# Reshaping a nanobody against an ATP-cone protein

The target is an ATP-cone domain-containing protein from Litoribrevibacter.

Target sequence: MNRTYKLIAEQGLPKFFLDGAQKYPFDAEKIFQDFYMLGKETREFKGRDASDLTNKALAIISSHKQQDAVGRSDVHNIITDLLYMCGYAKAAIFVKQRQQLQS

Starting nanobody, numbered sequentially along the chain shown: QVQLVESGGGLVQAGGSLRLSCAASGFTFNLSLMHWYRQAPGKEREWVAAIFAGTGSTHYADSVKGRFTISRDNAKNTVYLQMNSLKPEDTAVYYCNVLDFSNRPTTKNYWGQGTQVTVSA

The two are predicted to dock like this:
């Protein structure tokens, strides 16, 4: 589990997560746990799929980082689009609704 | 075989516009994330814009928001970058890039040859 996204983390993850003007430490493990819980709650995917989604999301986030940082809304949008494209529509809707409530 | 062919680069005066094209073949377009990157002399390659080909959702680097628009034509397997209000600092080689999600567990990454954009004062 941790081996796969740990390798991607060593390949240039952002150091910071931006929420407006505030910087927070980037947390790749939370992204995995979010995918894991989404798969369980929607019954759309399992732990191996959650690891695969995490690796894909981290690759995209690494590509879009600017000044070692990535925006919170950008991460939510990336996760939502990735879930839709992979066929996990219920999970994508959960993420999109959660983002709308937080903004 | 995957092929990415950029076109549309050239010389333009500041304030002008250019439209770049990236014609793609050899992969499942709807299961891909298409990017534009650019690299100016002496600088590292930087991300400019992205489009999820399947959903049409777009993302932009802060330096180009409001000036550049990424779009797609799924019938032609082509991605475009409309660049308006061009500035000399936009001068760079622009590269098309694909992240192909159709194969699991690997994500395949493909690059075009690049097209030069030069913006004169």
């Amino acid at each position: 589990m941790n081996r796969t996204y740990k390798l991607i983390a060593e390949q240039g993850l952002p150091k910071f997560f931006l929420d407006g003007a505030q910087k927070y430490p980037f947390d790749a493990e939370k992204i995995f746990q979010d995918f894991y819980m989404l798969g369980k709650e929607t019954r759309e995917f399992k732990g191996r799929d959650a690891s695969d989604l995490t690796n894909k999301a981290l690759a995209i986030i690494s590509s879009h980082k600017q000044q070692d940082a990535v925006g919170r809304s950008d991460v939510h949008n990336i996760i939502t689009d990735l879930l839709y494209m992979c066929g996990y529509a219920k999970a994508a809707i959960f993420v999109k609704q959660r983002q709308q409530l937080q903004s | 075989q995957v092929q990415l062919v950029e076109s549309g680069g050239g010389l333009v005066q500041a304030g002008g516009s250019l439209r770049l094209s990236c014609a793609a073949s050899g992969f499942t377009f709807n299961l891909s994330l298409m990017h534009w990157y650019r690299q100016a002399p002496g600088k590292e390659r930087e991300w400019v814009a992205a489009i999820f080909a399947g959903t049409g959702s777009t993302h932009y680097a802060d330096s180009v928001k409001g000036r550049f628009t990424i779009s797609r034509d799924n019938a032609k397997n082509t991605v475009y970058l409309q660049m308006n209000s061009l500035k000399p600092e936009d001068t760079a080689v622009y590269y098309c890039n694909v992240l192909d999600f159709s194969n699991r567990p690997t994500t395949k990454n493909y690059w075009g040859q690049g097209t030069q954009v030069t913006v004169s004062a």

All structures and binding effects described here are computed predictions rather than measurements.

## 1. P105Y

Replacing the proline at position 105 in the nanobody's CDR3 loop with tyrosine is predicted to be helpful. The proline only grazes target D52 and K56, whereas the tyrosine rests against target R48. Nearby, binder T107 gains a hydrogen bond to K56, while binder R104 loses its packing and salt bridge with D52. The new contacts may outweigh the lost ones. This mutant becomes the best design so far.

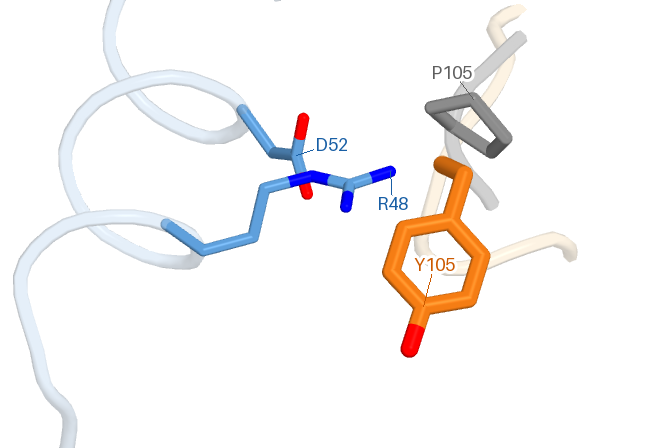
P105Y beside target R48 and D52, with the old side chain in gray, the new one in orange and target residues in blue. These views use one predicted model apiece and draw its polar contacts as dashes; some don't hold up in repeat predictions, and the text doesn't count them.

## 2. Y105W

Enlarging that tyrosine to tryptophan makes no real difference to the calculation. The bigger ring still lies against target R48, and the residue adds packing and a backbone hydrogen bond with target D52. However, binder T107 loses its hydrogen bond to target K56, and binder D62 its packing against target Q66. The gains and losses seem to cancel, and Y105 stays.

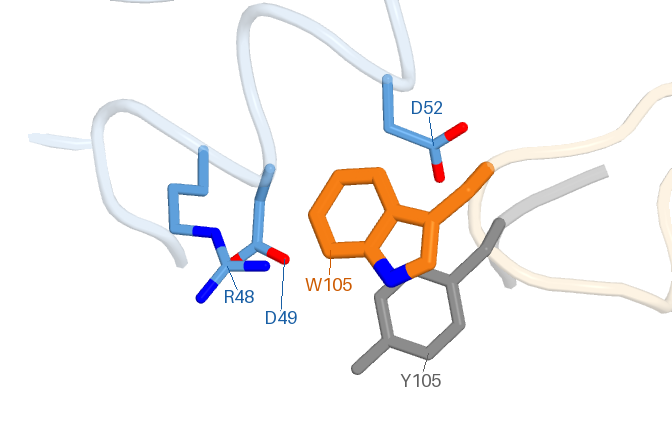
Y105W with target R48, D49 and D52.

## 3. N109Q

N109Q, further along CDR3, is favored by the calculation. The asparagine has no stable contact with the target. Glutamine carries the same amide on a slightly longer side chain and just reaches I8, in a target loop, while binder D62 loses its packing against target Q66. Extra reach may help, though so faint a contact hardly explains the result. Q109 joins Y105 in the best design so far.

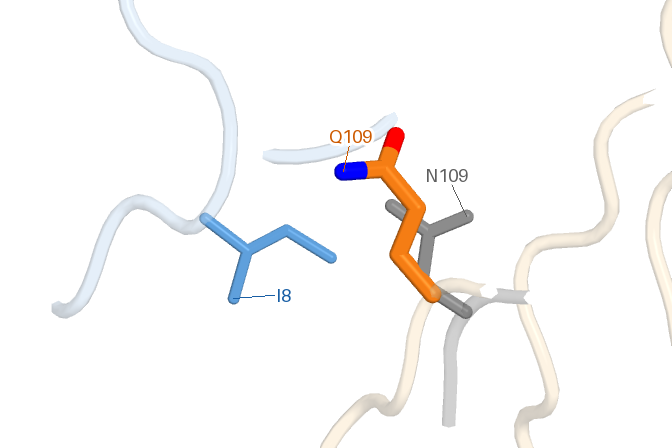
N109Q near target I8.

## 4. G54I

In CDR2, G54I is predicted to be harmful. The glycine makes no lasting contact, and isoleucine settles against target M85, but neighboring binder T55 loses its hydrogen bond to target D81. Glycine allows backbone shapes that are difficult for a branched residue, so the new hydrophobic contact may come at the price of a strained loop. G54 is kept.

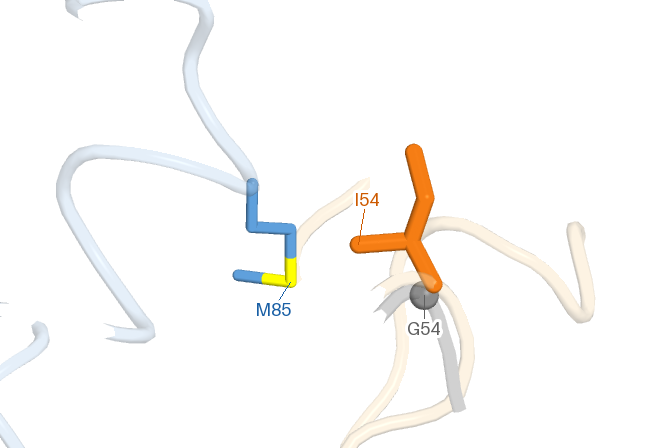
G54I next to target M85.

## 5. S32H

The calculation disfavors S32H in CDR1. Histidine, like serine, only brushes target M85. Elsewhere, target D81 trades its hydrogen bond with binder T55 for one with binder H59, and binder Q109 gains a hydrogen bond to target Q11. These shifts give no clear explanation, although the ring evidently adds bulk without adding much contact. The serine remains.

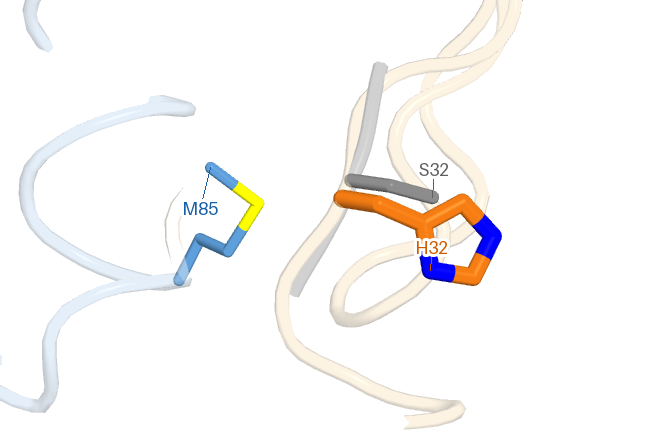
S32H alongside target M85.

## 6. S32R

Arginine at the same position is predicted to be very harmful. Where serine sits lightly against target M85, this mutant has no reliably modelled binding pose, so its contacts cannot be read. Taken with the histidine result, it suggests that position 32 suits a small side chain, and arginine's positive charge may be an added burden. The replacement is dropped.

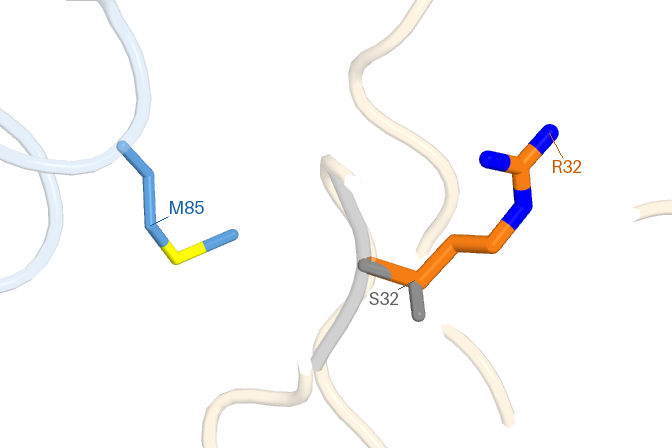
S32R shown with target M85.

## 7. R104K

Exchanging one positive residue for another in CDR3, R104K is predicted to be harmless but brings no gain. Lysine forms a salt bridge with target D49, just as arginine does. Either side chain apparently supplies the charge and reach needed to meet this aspartate. The best design so far retains R104.

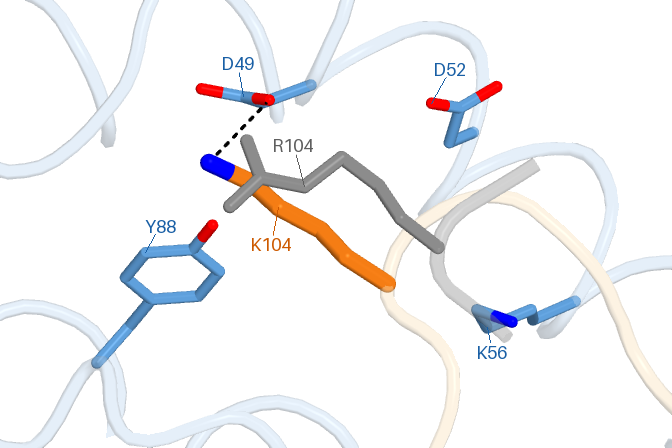
R104K among target D49, D52, K56 and Y88.

## 8. F101G

F101G is strongly disfavored by the calculation. This CDR3 phenylalanine nestles among target K56, I60, L82 and M85, a largely hydrophobic patch formed by helical residues. With glycine in its place, the nanobody cannot be positioned on the target with confidence. The ring probably serves as an anchor, and glycine may also loosen the loop. F101 stays.

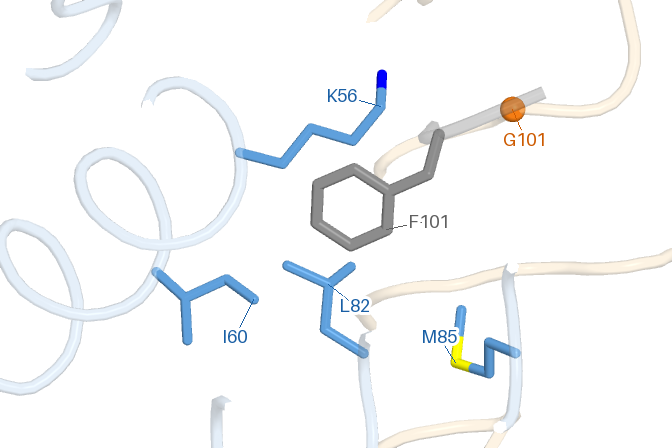
F101G laid onto the earlier design's pose, with target K56, I60, L82 and M85.

## 9. L33Q

Putting glutamine in place of leucine 33 in CDR1 is predicted to be harmful. Both residues contact target I60, but glutamine also hydrogen-bonds to target H64, while binder H35 loses its own bond to that histidine. Binder A50 and F52 gain packing against target H64 and I78, respectively. A plausible reading is that the amide merely takes over an existing hydrogen bond while bringing a polar group beside hydrophobic I60. It is not carried forward.

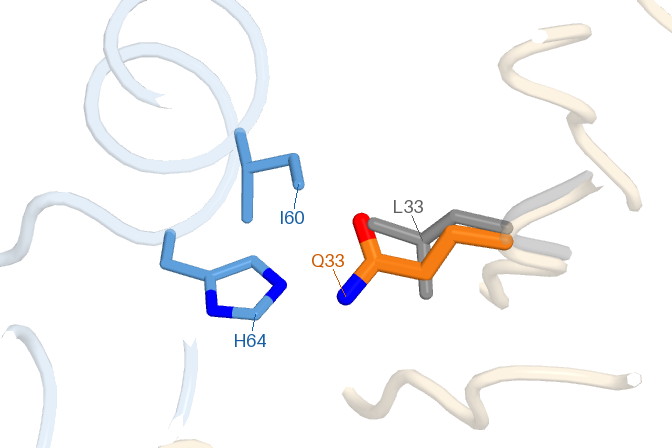
L33Q with target I60 and H64.

## 10. L33V

Valine at position 33 is favored by the calculation. It keeps leucine's contact with target I60 and also meets target M85. Binder H35 and W47 now lean on target S63, and binder F52 on target L82, although hydrogen bonds are lost between binder T55 and target D81 and, through the backbone, between binder N103 and target K56. A smaller residue that is still hydrophobic may let the surfaces settle closer. The best design so far now carries V33, Y105 and Q109.

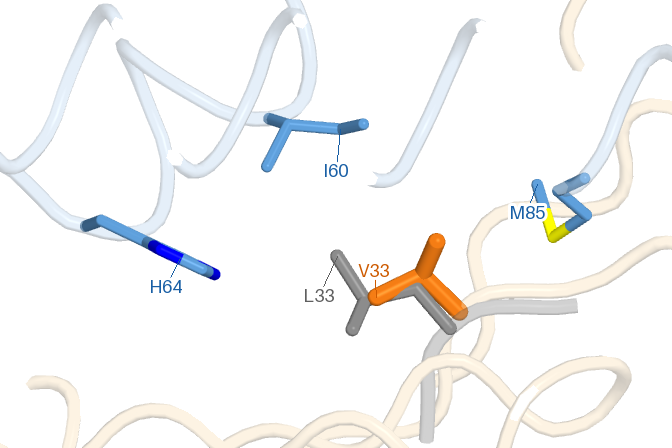
L33V with target I60, H64 and M85.

## 11. T107N

The CDR3 replacement T107N is predicted to be neutral. Threonine skims target K56 and A59, whereas asparagine hydrogen-bonds to K56 and rests on target I8. Binder Y37 gains a hydrogen bond to the backbone of target S63, and binder Y105 engages target D52. In exchange, binder V33 loses its packing against target M85, and binder R104 a backbone hydrogen bond with K56. The trade looks even, and the replacement is not adopted here.

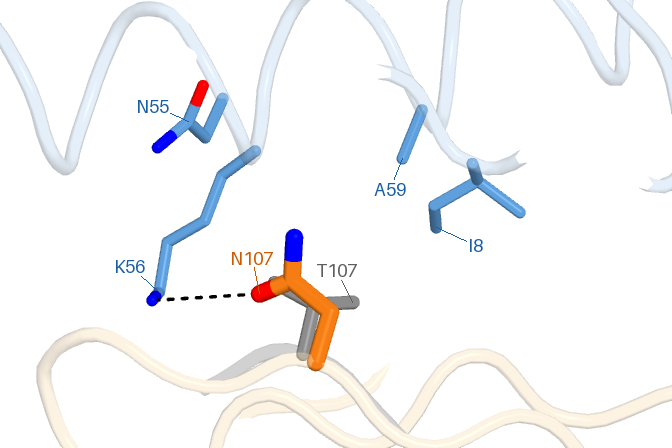
T107N among target I8, N55, K56 and A59.

## 12. N30T

The calculation is indifferent to N30T in CDR1. Either residue makes only glancing contact with target M85, which suggests a position at the rim of the interface. Binder F52 exchanges target L82 for I78, while binder V33 and T55 lose packing against target M85 and Y84, respectively. N30 stays.

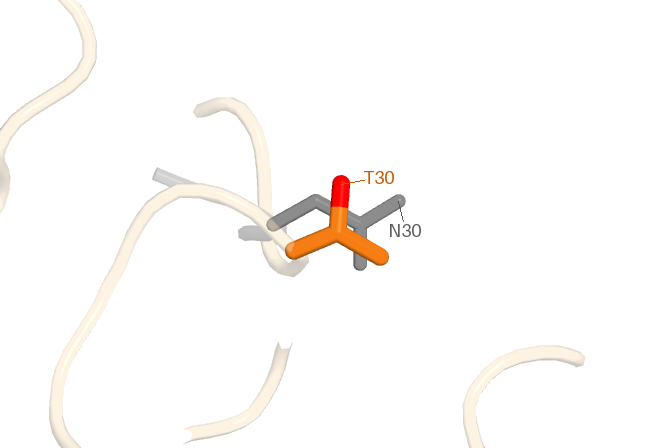
N30T, with no target residue close enough to be drawn.

## 13. L31V

Next door, L31V is predicted to be harmless, though no improvement. Valine sits more firmly against target M85 than leucine does, but binder F52, T55 and S57 lose packing against target L82, M85 and D81, respectively. A closer fit in CDR1 seems to be offset by a looser one in CDR2. L31 is retained.

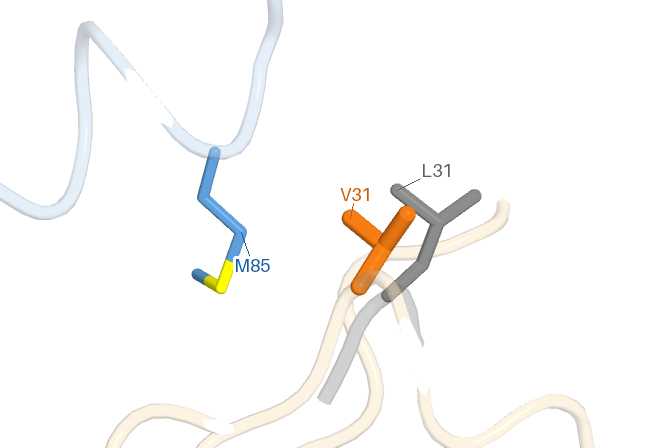
L31V beside target M85.

## 14. L31I+S57Y

Together, L31I and S57Y are disfavored by the calculation. Isoleucine turns a faint contact with target M85 into real packing. In CDR2, tyrosine keeps contact with target D81 but gives up serine's hydrogen bond to it, instead bonding to and lying against target N77. Binder H35 shifts its packing from target S63 to H64, and binder V33 and F52 ease away from target M85 and L82. Losing the serine's bond may matter, but neither replacement is tested alone, so the cause is uncertain. Both are dropped.

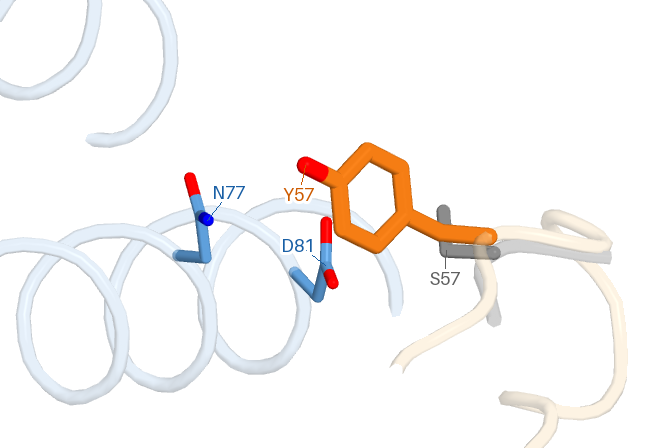
The S57Y replacement with target N77 and D81.

## 15. F52Y

Adding a hydroxyl to the CDR2 phenylalanine through F52Y is predicted to be harmful. The ring still meets target I60, D81 and M85 but no longer L82. Binder S57 and H59 also lose packing against target D81 and I78, while binder N103 regains a backbone hydrogen bond with target K56. The hydroxyl finds no hydrogen-bond partner on the target and may fit poorly in this mostly nonpolar site. F52 remains.

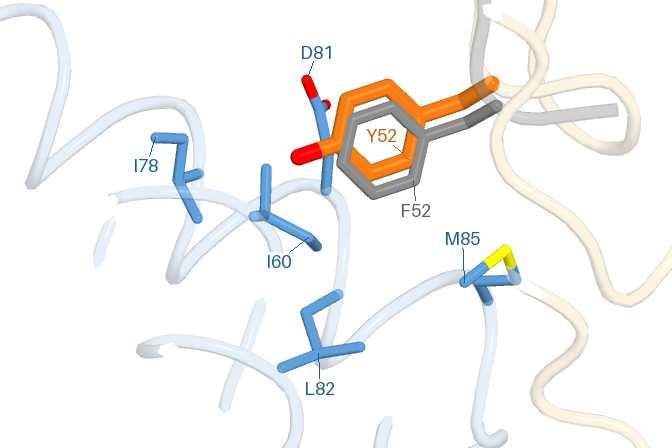
F52Y among target I60, I78, D81, L82 and M85.

## 16. Y105P+T107N

Restoring proline at 105 while placing asparagine at 107 is predicted to be helpful. By now the tyrosine only grazes target R48 and D52, and proline makes no stable contact. Asparagine extends threonine's light touch on target K56 and A59 to I8 and N55. Binder Y37 gains a hydrogen bond to the backbone of target S63, while binder V33 and T55 lose packing against target M85, and binder F52 against target L82.

These contacts do not readily explain the gain. Since T107N alone is neutral in the same design, the proline appears to contribute, by itself or together with N107, perhaps by stiffening CDR3. An early gain such as Y105 can be worth revisiting once other positions have changed. Both replacements enter the best design so far.

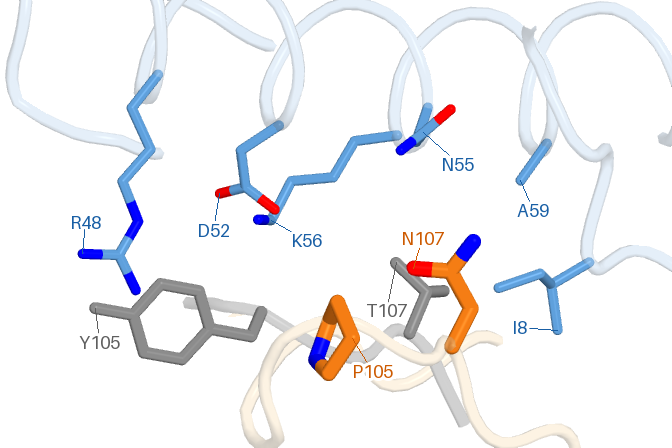
Y105P+T107N with target I8, R48, D52, N55, K56 and A59.

## 17. L31D+F52W

The pair L31D+F52W is strongly disfavored by the calculation. Leucine 31 now rests against target M85, which aspartate scarcely reaches. Tryptophan keeps phenylalanine's contacts with target I60, D81 and M85, adds I78 and L82, and hydrogen-bonds to D81. Binder F101 and N107 gain packing too, but binder V33, S57 and H59 lose theirs against target I60, D81 and I78. The larger ring may crowd its neighbors, or a charge may be costly beside the hydrophobic patch, and this mutant cannot separate the two. Neither replacement is kept.

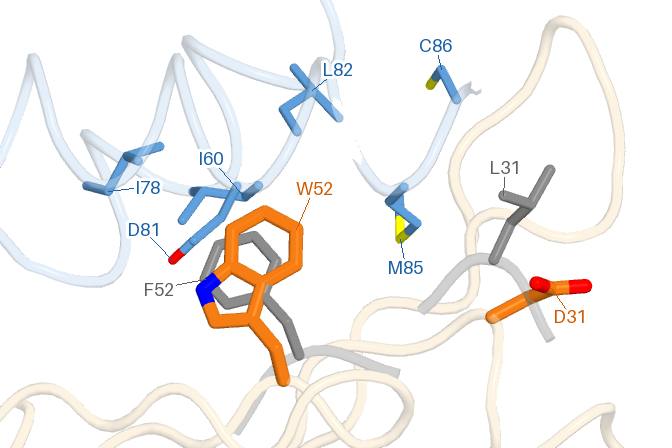
L31D+F52W with target I60, I78, D81, L82, M85 and C86.

## What the predictions favor

The best design overall is mutant 16, which differs from the start by L33V+T107N+N109Q. The calculation favors it over the starting nanobody by a large margin and models its interface with confidence.

Final sequence: QVQLVESGGGLVQAGGSLRLSCAASGFTFNLSVMHWYRQAPGKEREWVAAIFAGTGSTHYADSVKGRFTISRDNAKNTVYLQMNSLKPEDTAVYYCNVLDFSNRPTNKQYWGQGTQVTVSA

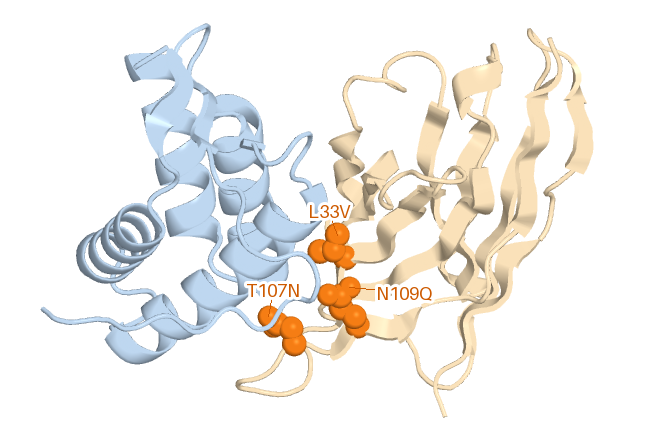
The final complex, with the target in pale blue, the binder in pale orange and side chains that differ from the start as orange spheres.

The predictions favor a binder that covers the target's hydrophobic patch around I60 and M85 with well-fitted nonpolar side chains: phenylalanine at 101 and 52 and a compact valine at 33, flanked by L31 and L99.

Polar contacts surround that core in the model. Binder S57 and H59 hydrogen-bond to target D81, binder H35 to target H64, and binder Q109 to target Q11. The nanobody's framework takes part too, with Y37 bonding to target Q11 and S63, W111 bonding to target E10, and W47 lying against target S63, H64 and Q66. Of these positions, only 109 is varied alone, and there glutamine is preferred to asparagine. Elsewhere in CDR3, P105 with N107 is the favored pairing, while conservative replacements at 30, 31 and 104 change little.

The predictions argue against removing the ring at 101, adding bulk at 32 or 54, or bringing polar groups into the core at 33 or 52. The pairs L31I+S57Y and L31D+F52W are also best avoided. Several disfavored replacements gain contacts of their own, so a side chain for this target should be judged by how well it fits with its neighbors as well as by what it touches.